Scientist: The target is a DUF1827 family protein from Latilactobacillus.
Target sequence: MRLINITNSYHRLVTQQLATTKADYVSVYSLGKTTVLFTRSSKTREILLKNDKRHIQQAEIDFVLKELVDIDSTDDVEILNDGSLVEITIPTPSTTAS
Starting antibody Fv, heavy and light chains: VH: QVQLQESGAEVMKPGASVKISCKATGYKFTKYYMEWVKQRPGHGLEWIGEIDPDKGTAYYNEKFKGKATFTADTSSNTAYMQLSSLTSEDSAVYYCARFTASGLYWGQGTTLTVSS VL: DIELTQSPATLSVTPGDSVSLSCRASQSVSTKLHWYQQKSHESPRLLIKYISRRNSGIPSRFSGSGSGTDFTLSINSVETEDFGMYFCQQQYSSAITFGGGTKLEIK

Predicted structure:
């Protein structure tokens, strides 16, 4: 499995997401036929996985958590799995990382 | 065993200032924002603002700018809210709450009474 | 800021009645809508997270529904311990907001 950054092909979605969520950073990836939206703000990091043809697989969830976020056992993670749409919310750590 | 222990009830005169504390245990204090919420009878819950306890950066509801000031002490894992120039409108229960992915984790509340 | 409007302000019922409480947002809050119960002299208690997910230990008579801007908390067969205040809360925006609350009281 490999994430391909396709953010430049999704300018309208990225602009809309930045405006509606007041995010610091938005990126879009393809994972095969699964689209991955990453949104980062001062308070949360969010990953949305969507596939129009099938349910999101646990392996895809595990992969994006490993690749897009560096979480440890103290991180509070909420996963909302609605089959073909999975929403992952991690509180952005209150950190000094620059 | 996350616990947020707020300081005890306060009775203050108009024009004074008060500092409410919120001691956090059972989690990494610097890793999560601390929220502050006001509750008056008949007015529901009002978000006052929040602090990043690691950076010390505070964000305020516009309504409370100039009224509330947030600080955090990472050596004691304690967040503070100071309310200045007290009036009867400041009489309320004040909550600290930890921001989580699934809502807020609430302290027990601090009752403030401002009486002439 | 995203305004949350709850209705009705007060709901007077007899134990055993089924009720619905409304929360409406001034703009979409996506899935980031939570419900709390608050009894007299207590801190708020998380009932329902993410619109429809019951928090651990919450009885099955509580359920949530809705999407985007229009949300409902339902209590099937109200019990005497259910009387108190109910609040919705959003955390879609960085500025957290709450609904004005619905008081559930005995008729």
């Amino acid at each position: 499995m490999r994430l391909i950054n396709i953010t430049n092909s999704y300018h309208r979605l990225v602009t809309q997401q930045l405006a509606t969520t007041k995010a610091d950073y938005v990126s879009v990836y393809s994972l095969g036929k699964t689209t991955v939206l990453f949104t980062r703000s001062s308070k949360t990091r969010e990953i949305l996985l969507k596939n129009d043809k099938r349910h999101i697989q646990q392996a895809e969830i595990d992969f994006v958590l490993k690749e897009l976020v560096d979480i440890d056992s103290t991180d509070d993670v909420e996963i909302l799995n609605d089959g073909s749409l999975v929403e992952i919310t991690i509180p952005t750590p209150s950190t000094t990382a620059s | 065993q996350v616990q947020l222990q707020e300081s005890g009830a306060e009775v203050m005169k108009p024009g004074a200032s008060v500092k409410i504390s919120c001691k956090a245990t059972g989690y990494k204090f610097t890793k999560y924002y601390m929220e502050w919420v006001k509750q008056r009878p008949g007015h529901g819950l009002e978000w006052i603002g929040e602090i990043d306890p690691d950076k010390g950066t505070a964000y305020y509801n516009e309504k409370f700018k100039g009224k509330a000031t947030f600080t955090a002490d990472t050596s004691s894992n304690t967040a503070y809210m100071q309310l200045s120039s007290l009036t009867s409108e400041d009489s309320a229960v004040y909550y600290c709450a930890r921001f989580t992915a699934s809502g807020l984790y609430w302290g027990q509340g601090t009752t403030l009474t401002v009486s002439s | 800021d995203i305004e949350l409007t709850q209705s009705p302000a007060t709901l007077s019922v007899t134990p055993g009645d089924s009720v619905s409480l409304s929360c409406r947002a001034s703009q979409s809050v996506s899935t980031k809508l939570h419900w709390y119960q608050q009894k007299s002299h207590e801190s708020p208690r998380l009932l329902i997270k993410y619109i429809s997910r019951r928090n651990s230990g919450i009885p099955s008579r509580f359920s949530g529904s809705g999407s985007g801007t229009d949300f409902t908390l339902s209590i099937n067969s109200v019990e005497t311990e259910d009387f108190g205040m109910y609040f919705c809360q959003q955390q879609y925006s960085s500025a957290i907001t709450f609904g004005g609350g619905t008081k559930l009281e005995i008729k």
Structures and binding effects alike are computational predictions, with no experimental measurement behind them. Positions count sequentially along each chain. What happens to the first candidate, with E to D at position 50, K to Y at position 55 and S to Q at position 102 in the heavy chain, plus R to I at position 53 in the light chain?

Colleague: It ranks far lower than the starting design, which stays the best design so far. In that design, heavy E50 (CDR-H2) forms a salt bridge with target K43, heavy K55 (CDR-H2) packs against T95, heavy S102 (CDR-H3) hydrogen-bonds to E78, and light R53 (CDR-L2) rests on L80. The model can't place the candidate with confidence, so its new contacts are unreadable. The shorter acid at heavy 50 may reach K43 less well, but four mutations came together and none can be blamed alone.

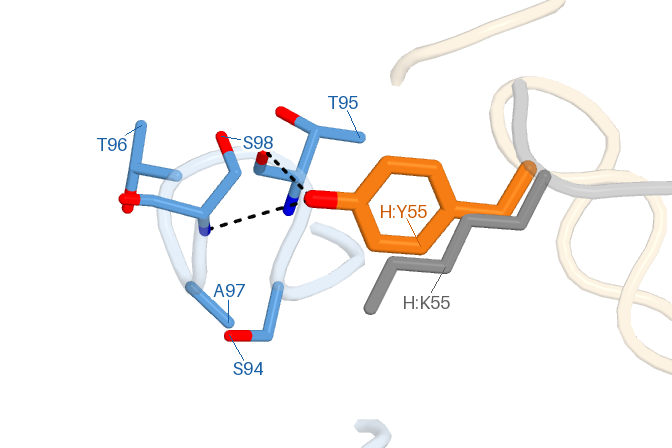
Close-up of K to Y at heavy position 55, with the old side chain gray, the new one orange and target S94, T95, T96, A97 and S98 blue. Here and below, any dashes link polar atoms that lie close in one sampled model; the text follows the consensus of the predictions, so the two can differ.

Scientist: And a candidate with three heavy-chain mutations: Y to R at position 32 in CDR-H1, E to Q at position 50 and K to L at position 55?

Colleague: Its predicted affinity is lower, so the starting design still leads. Y32 hydrogen-bonds to the backbone of target T74 and D76 and packs on D76 and P91. R32 looks good on paper: it gains salt bridges with D75 and D76 and keeps P91. But Q50 has only a hydrogen bond to K43 where E50 had a salt bridge, and L55 merely grazes T96. Perhaps the lost charge pairing at K43 costs more than the arginine brings, though the mixture doesn't prove it.

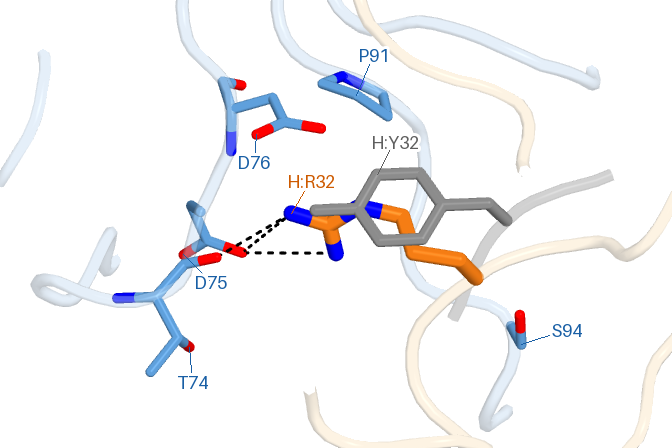
Close-up of Y to R at heavy position 32, with target T74, D75, D76, P91 and S94.

Scientist: What if heavy position 32 goes from Y to H instead, with D to G at heavy position 54 in CDR-H2 and S to N at light position 94 in CDR-L3?

Colleague: This one is a better predicted binder, and all three mutations are carried forward. H32 keeps the packing on D76 and P91 but drops the hydrogen bonds to the backbone of T74 and D76. G54 gives up D54's packing on S94 and its hydrogen bond to the backbone of T96. Light N94 keeps the backbone hydrogen bond to K43, and its side chain now packs there too. That larger polar side chain may help, but the contacts lost elsewhere leave the gain only partly explained.

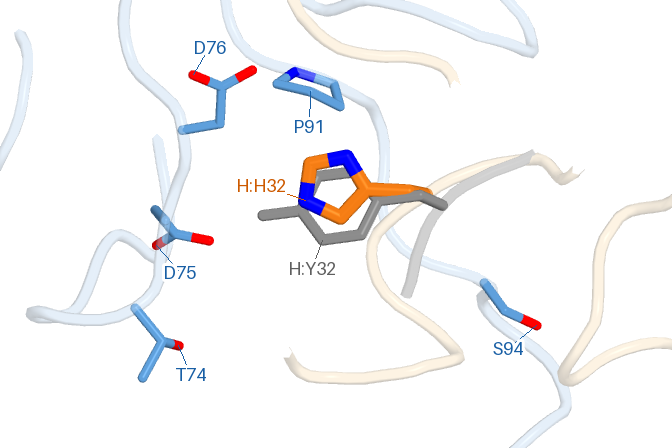
Close-up of Y to H at heavy position 32, with target T74, D75, D76, P91 and S94.

Scientist: Now take H back to Y at heavy position 32, and add F to D at heavy position 99 in CDR-H3 and I to T at light position 96 in CDR-L3. How does that fare?

Colleague: The predicted effect is strongly negative, and the best design so far is unchanged. Its F99 packs on target K43 and T44, H32 sits against D76 and P91, and light I96 lies loosely by K43. The candidate has no trustworthy predicted pose, so what replaces these contacts is unknown. A likely factor is that aspartate lacks the broad aromatic surface F99 lays on K43 and T44, but the other two mutations could contribute.

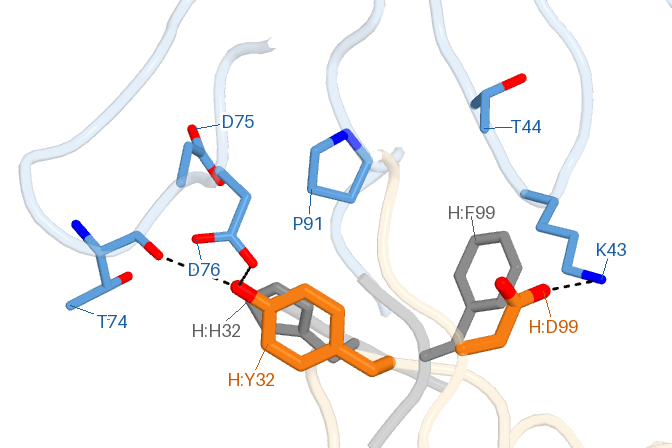
Close-up of H to Y at heavy position 32 and F to D at heavy position 99, with target K43, T44, T74, D75, D76 and P91.

Scientist: Consider four mutations: A to T at heavy position 58 in CDR-H2, A to V at heavy position 101 in CDR-H3, T to N at light position 31 in CDR-L1, and Y to L at light position 92 in CDR-L3.

Colleague: That candidate ranks higher and becomes the best design so far, with all four kept. V101 holds the backbone hydrogen bond to D76 and packs on D76, V77, T89, I90 and P91, where A101 reached E78, T89 and P91. T58 touches nothing steadily, as A58 did. N31 keeps the hydrogen bond to E87, while L92 loses Y92's hydrogen bond to the backbone of T20. Heavy K31 loses its salt bridges with D72 and D75, yet heavy K55 gains a hydrogen bond to the backbone of S94. Valine's extra hydrophobic surface is a reasonable explanation, not an isolated one.

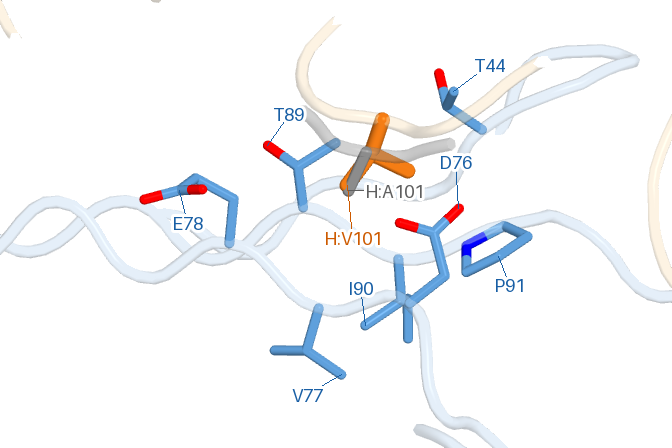
Close-up of A to V at heavy position 101, with target T44, D76, V77, E78, T89, I90 and P91.

Scientist: What about D to N at heavy position 52 in CDR-H2, K to P at light position 49 in the framework, and L to I at light position 92?

Colleague: It's a much poorer predicted binder, so nothing is carried forward. N52 keeps everything D52 had, a hydrogen bond to S94 and packing on it. I92 even packs on T21, which L92 only brushes. The clear loss is at light 49, where the lysine's salt bridge with E78 disappears, since proline has no charge to offer. That is the likeliest reason, although heavy K55 also loses its hydrogen bond to the backbone of S94.

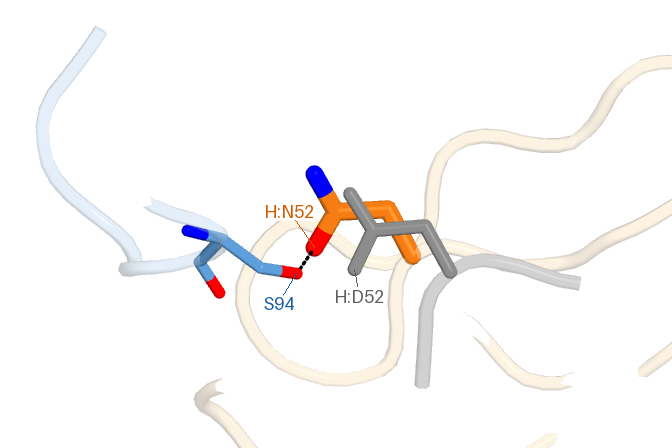
Close-up of D to N at heavy position 52, with target S94.

Scientist: Try T to I at heavy position 30 and Y to N at heavy position 33, both in CDR-H1, together with N to D at light position 31.

Colleague: Predicted affinity is higher, and this is the new best design so far. The contacts don't readily say why. I30 loses a backbone hydrogen bond to S94, N33 loses Y33's packing on K43, and D31 swaps a hydrogen bond to E87 for a like charge close to E46 and E87. But the whole pose shifts: heavy K28 packs on T74, and heavy K31 recovers its salt bridge with D72 and its packing on D75. In exchange, heavy E35 loses its salt bridge with K43. The renewed charge pairing at K31 may be part of the answer.

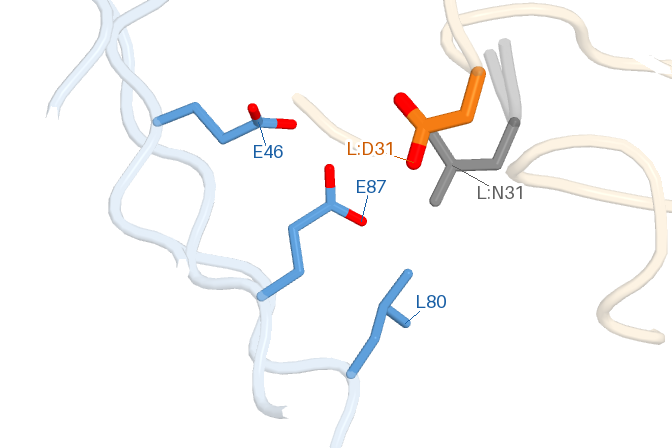
Close-up of N to D at light position 31, with target E46, L80 and E87.

Scientist: In the heavy chain, how about H to N at position 32, D to Y at position 52 and V to R at position 101?

Colleague: This candidate ranks far lower, and the best design so far holds. There, V101 packs on a run of target residues, D76, V77, E78, T89, I90 and P91, while H32 packs on D76 and D52 hydrogen-bonds to S94. The candidate's pose is too uncertain to read. A long, charged arginine probably suits V101's largely hydrophobic surroundings badly, but the three mutations aren't separated.

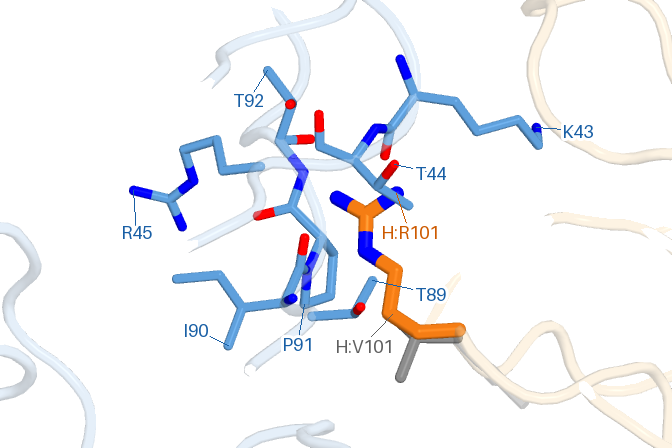
Close-up of V to R at heavy position 101, the variant laid onto the earlier design's pose, with target K43, T44, R45, T89, I90, P91 and T92.

Scientist: And T to G at heavy position 57 in CDR-H2, S to Y at light position 28 in CDR-L1, and Y to W at light position 50 in CDR-L2?

Colleague: The predicted effect is negative, and large; the mutations are dropped. W50 itself looks fine, keeping Y50's packing on E78 and L80 and adding T89. Y28 packs on T20 but loses S28's hydrogen bond to its backbone. G57, with no side chain to offer, loses T57's hydrogen bond to S94 and its packing on T96. Nearby, light K49 and R53 lose their salt bridges with E78 and D82. Losing those charge pairs probably outweighs the added aromatic contact.

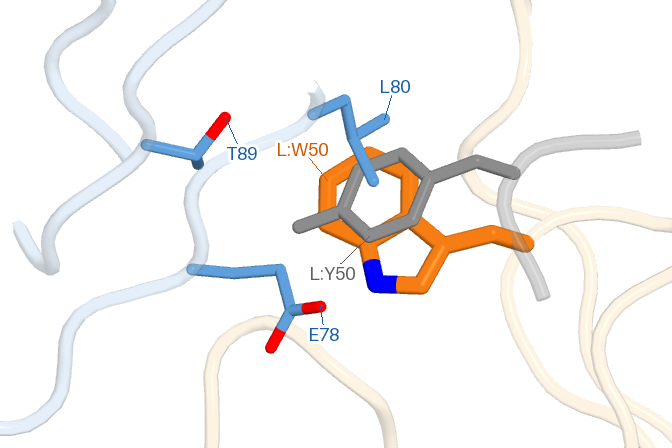
Close-up of Y to W at light position 50, with target E78, L80 and T89.

Scientist: Suppose the heavy chain takes H to D at position 32 and K to S at position 55, and the light chain takes R to I at position 53 and Q to F at position 91 in CDR-L3.

Colleague: It ranks lower, so the best design so far stays. D32 puts a negative charge close to target D76, S55 loses K55's hydrogen bond to the backbone of S94, and I53 loses R53's salt bridge with D82 and most of its hold on L80. There are gains: F91 packs on T44, and heavy E35 pairs with K43 again. The likely lesson is that charge matters here, with one unfavorable charge added and one favorable pair removed.

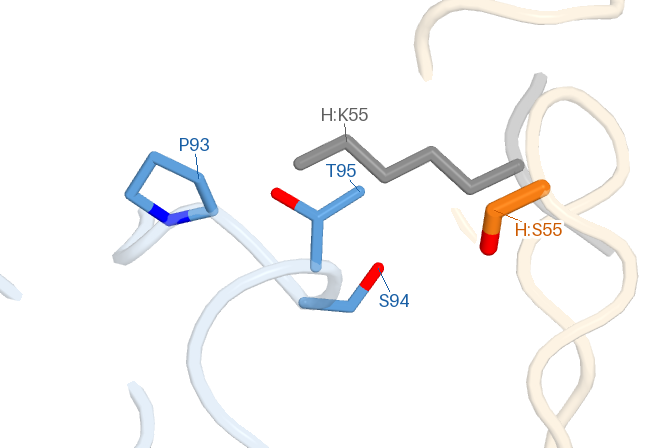
Close-up of K to S at heavy position 55, with target P93, S94 and T95.

Scientist: What do F to P at heavy position 99, D to E at light position 31, Y to R at light position 50 and S to G at light position 93 in CDR-L3 do together?

Colleague: Together they make a far poorer predicted binder, and none is kept. In the best design so far, F99 packs on K43, Y50 packs on E78 and L80, D31 sits near E46 and E87, and S93 only skims K43. No reliable pose emerges for the candidate. Two aromatic side chains disappear at once, which may well be the main cost, but the predictions can't divide the blame.

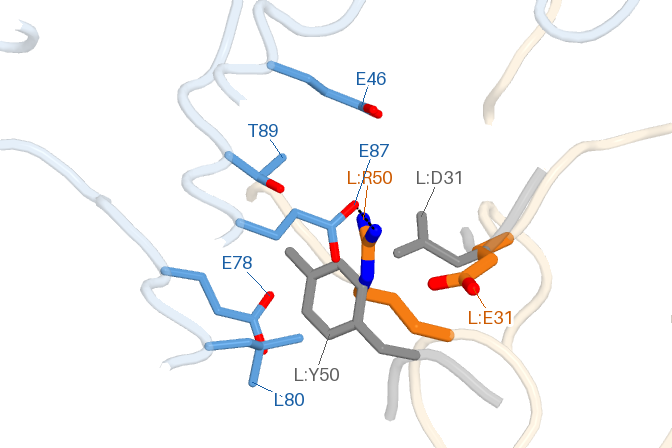
Close-up of Y to R at light position 50 and D to E at light position 31, with target E46, E78, L80, E87 and T89.

Scientist: Then K to Y at heavy position 31 in CDR-H1, E to D at heavy position 50, K to R at heavy position 55, and R to E at light position 53?

Colleague: Predicted affinity is far lower, and the best design so far is untouched. Its K31 forms salt bridges with D72 and D75, E50 pairs with K43, K55 hydrogen-bonds to the backbone of S94, and R53 pairs with D82. The candidate's arrangement can't be modelled confidently. Still, tyrosine can't replace lysine's positive charge beside two aspartates, and glutamate at light 53 would likely repel D82. Either could contribute.

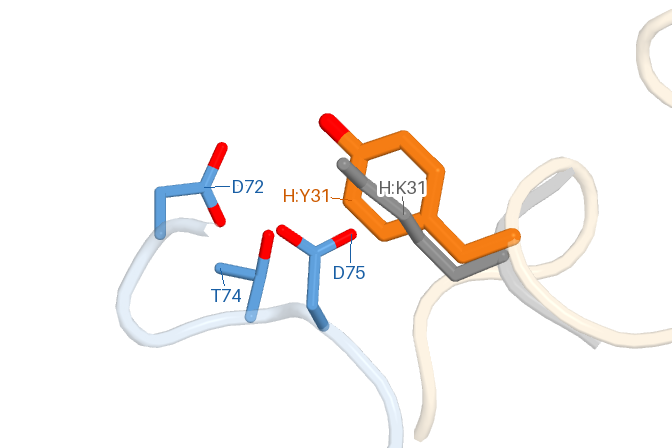
Close-up of K to Y at heavy position 31, the variant laid onto the earlier design's pose, with target D72, T74 and D75.

Scientist: How does H to I at heavy position 32 do alongside three light-chain mutations: Q to L at position 27 in CDR-L1, R to Y at position 53 and S to Y at position 93?

Colleague: Much worse: it ranks far below the best design so far, which remains in place. R53 there packs on L80 and forms a salt bridge with D82, and H32 packs on D76. Q27 and S93 make only slight contact, with K22 and K43 respectively. The predicted pose is again unreliable. Tyrosine could still cover L80, but it can't supply the positive charge for D82, a plausible but unisolated reason.

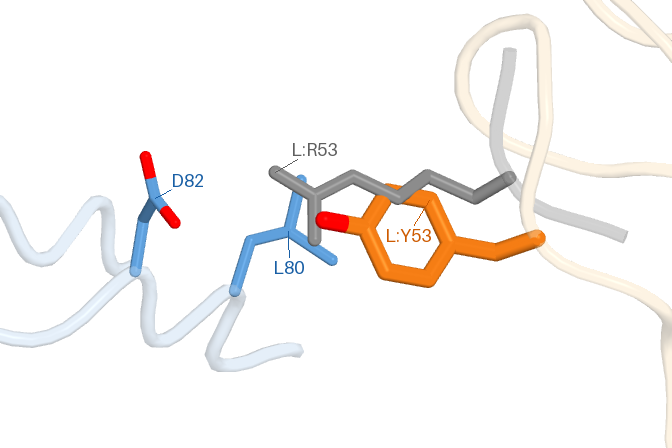
Close-up of R to Y at light position 53, with target L80 and D82.

Scientist: And F to Y at heavy position 99, with Y to L at position 50, S to Q at position 93 and N to D at position 94 in the light chain?

Colleague: The predicted effect is strongly negative, and the candidate is set aside. In the best design so far, F99 packs on K43, Y50 packs on E78 and L80, and N94 hydrogen-bonds to S42 while its backbone does the same to K43. With no dependable pose, the new contacts stay unknown. Leucine keeps some hydrophobic character at light 50 but loses the aromatic ring, which may matter. Even the mild change from F to Y can't be cleared or blamed.

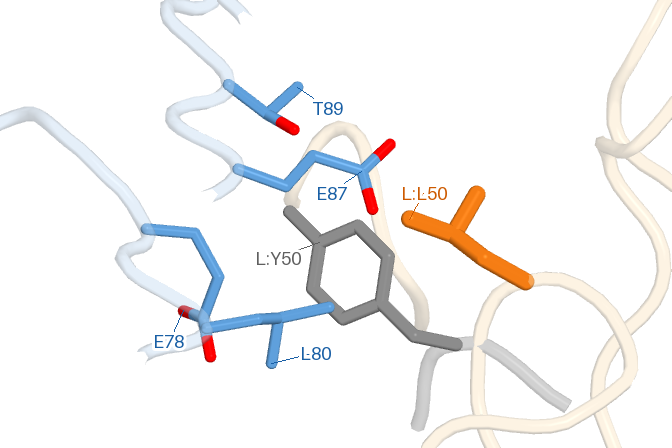
Close-up of Y to L at light position 50, with target E78, L80, E87 and T89.

Scientist: What about T to D at heavy position 100 in CDR-H3, with S to V at position 28, D to E at position 31 and R to S at position 53 in the light chain?

Colleague: This is a far poorer predicted binder, so the best design so far stands. In it, S28 hydrogen-bonds to the backbone of T20, R53 pairs with D82, and T100 lies loosely near D76. The candidate has no pose worth interpreting. D100 would bring a negative charge toward D76, and S53 would give up the positive one facing D82, so poorer charge matching is a fair inference.

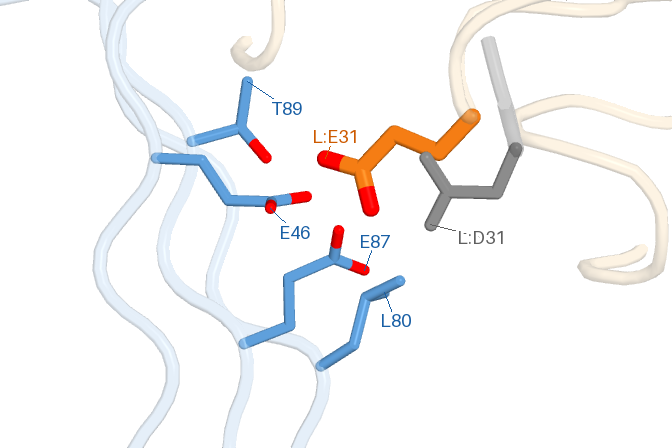
Close-up of D to E at light position 31, the variant laid onto the earlier design's pose, with target E46, L80, E87 and T89.

Scientist: Which design is the overall best, then?

Colleague: The one that took I at heavy 30, N at heavy 33 and D at light 31, on top of the earlier gains. It ranks far higher than the starting design, and its predicted interface is confident.
Final heavy and light chains: VH: QVQLQESGAEVMKPGASVKISCKATGYKFIKHNMEWVKQRPGHGLEWIGEIDPGKGTTYYNEKFKGKATFTADTSSNTAYMQLSSLTSEDSAVYYCARFTVSGLYWGQGTTLTVSS VL: DIELTQSPATLSVTPGDSVSLSCRASQSVSDKLHWYQQKSHESPRLLIKYISRRNSGIPSRFSGSGSGTDFTLSINSVETEDFGMYFCQQQLSNAITFGGGTKLEIK

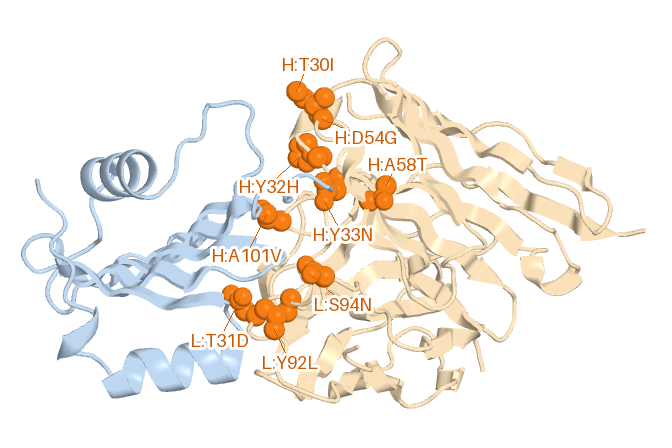
The whole final complex, with the target pale blue, the binder pale orange and the side chains that differ from the start as orange spheres.

Scientist: What does this target want from a binder?

Colleague: The predictions favor matching its charges first. Acidic D72, D75, E78 and D82 call for positive side chains, supplied by heavy K31 and light K49 and R53; light K32, never changed, pairs with E46 and E87. Target K43 wants an acid, and heavy E50 serves: both D and Q there appear only in losing candidates. Heavy K55 is also best left alone, as Y, L, S and R all come with losses.

Next comes shape and greasiness. Heavy 101 favors a compact hydrophobic residue such as valine against T89, I90 and P91. Heavy F99 and light Y50 seem to need their aromatic rings, and no replacement tried at either is in a winning candidate. Heavy 32 does best as histidine.

Avoid acids near D76, proline at light 49, and loss of the arginine at light 53. One caution: light D31 sits near two target acids in the best design, so charge alone doesn't explain everything. And because mutations always came in groups, each of these lessons is a computed tendency, not a proven rule.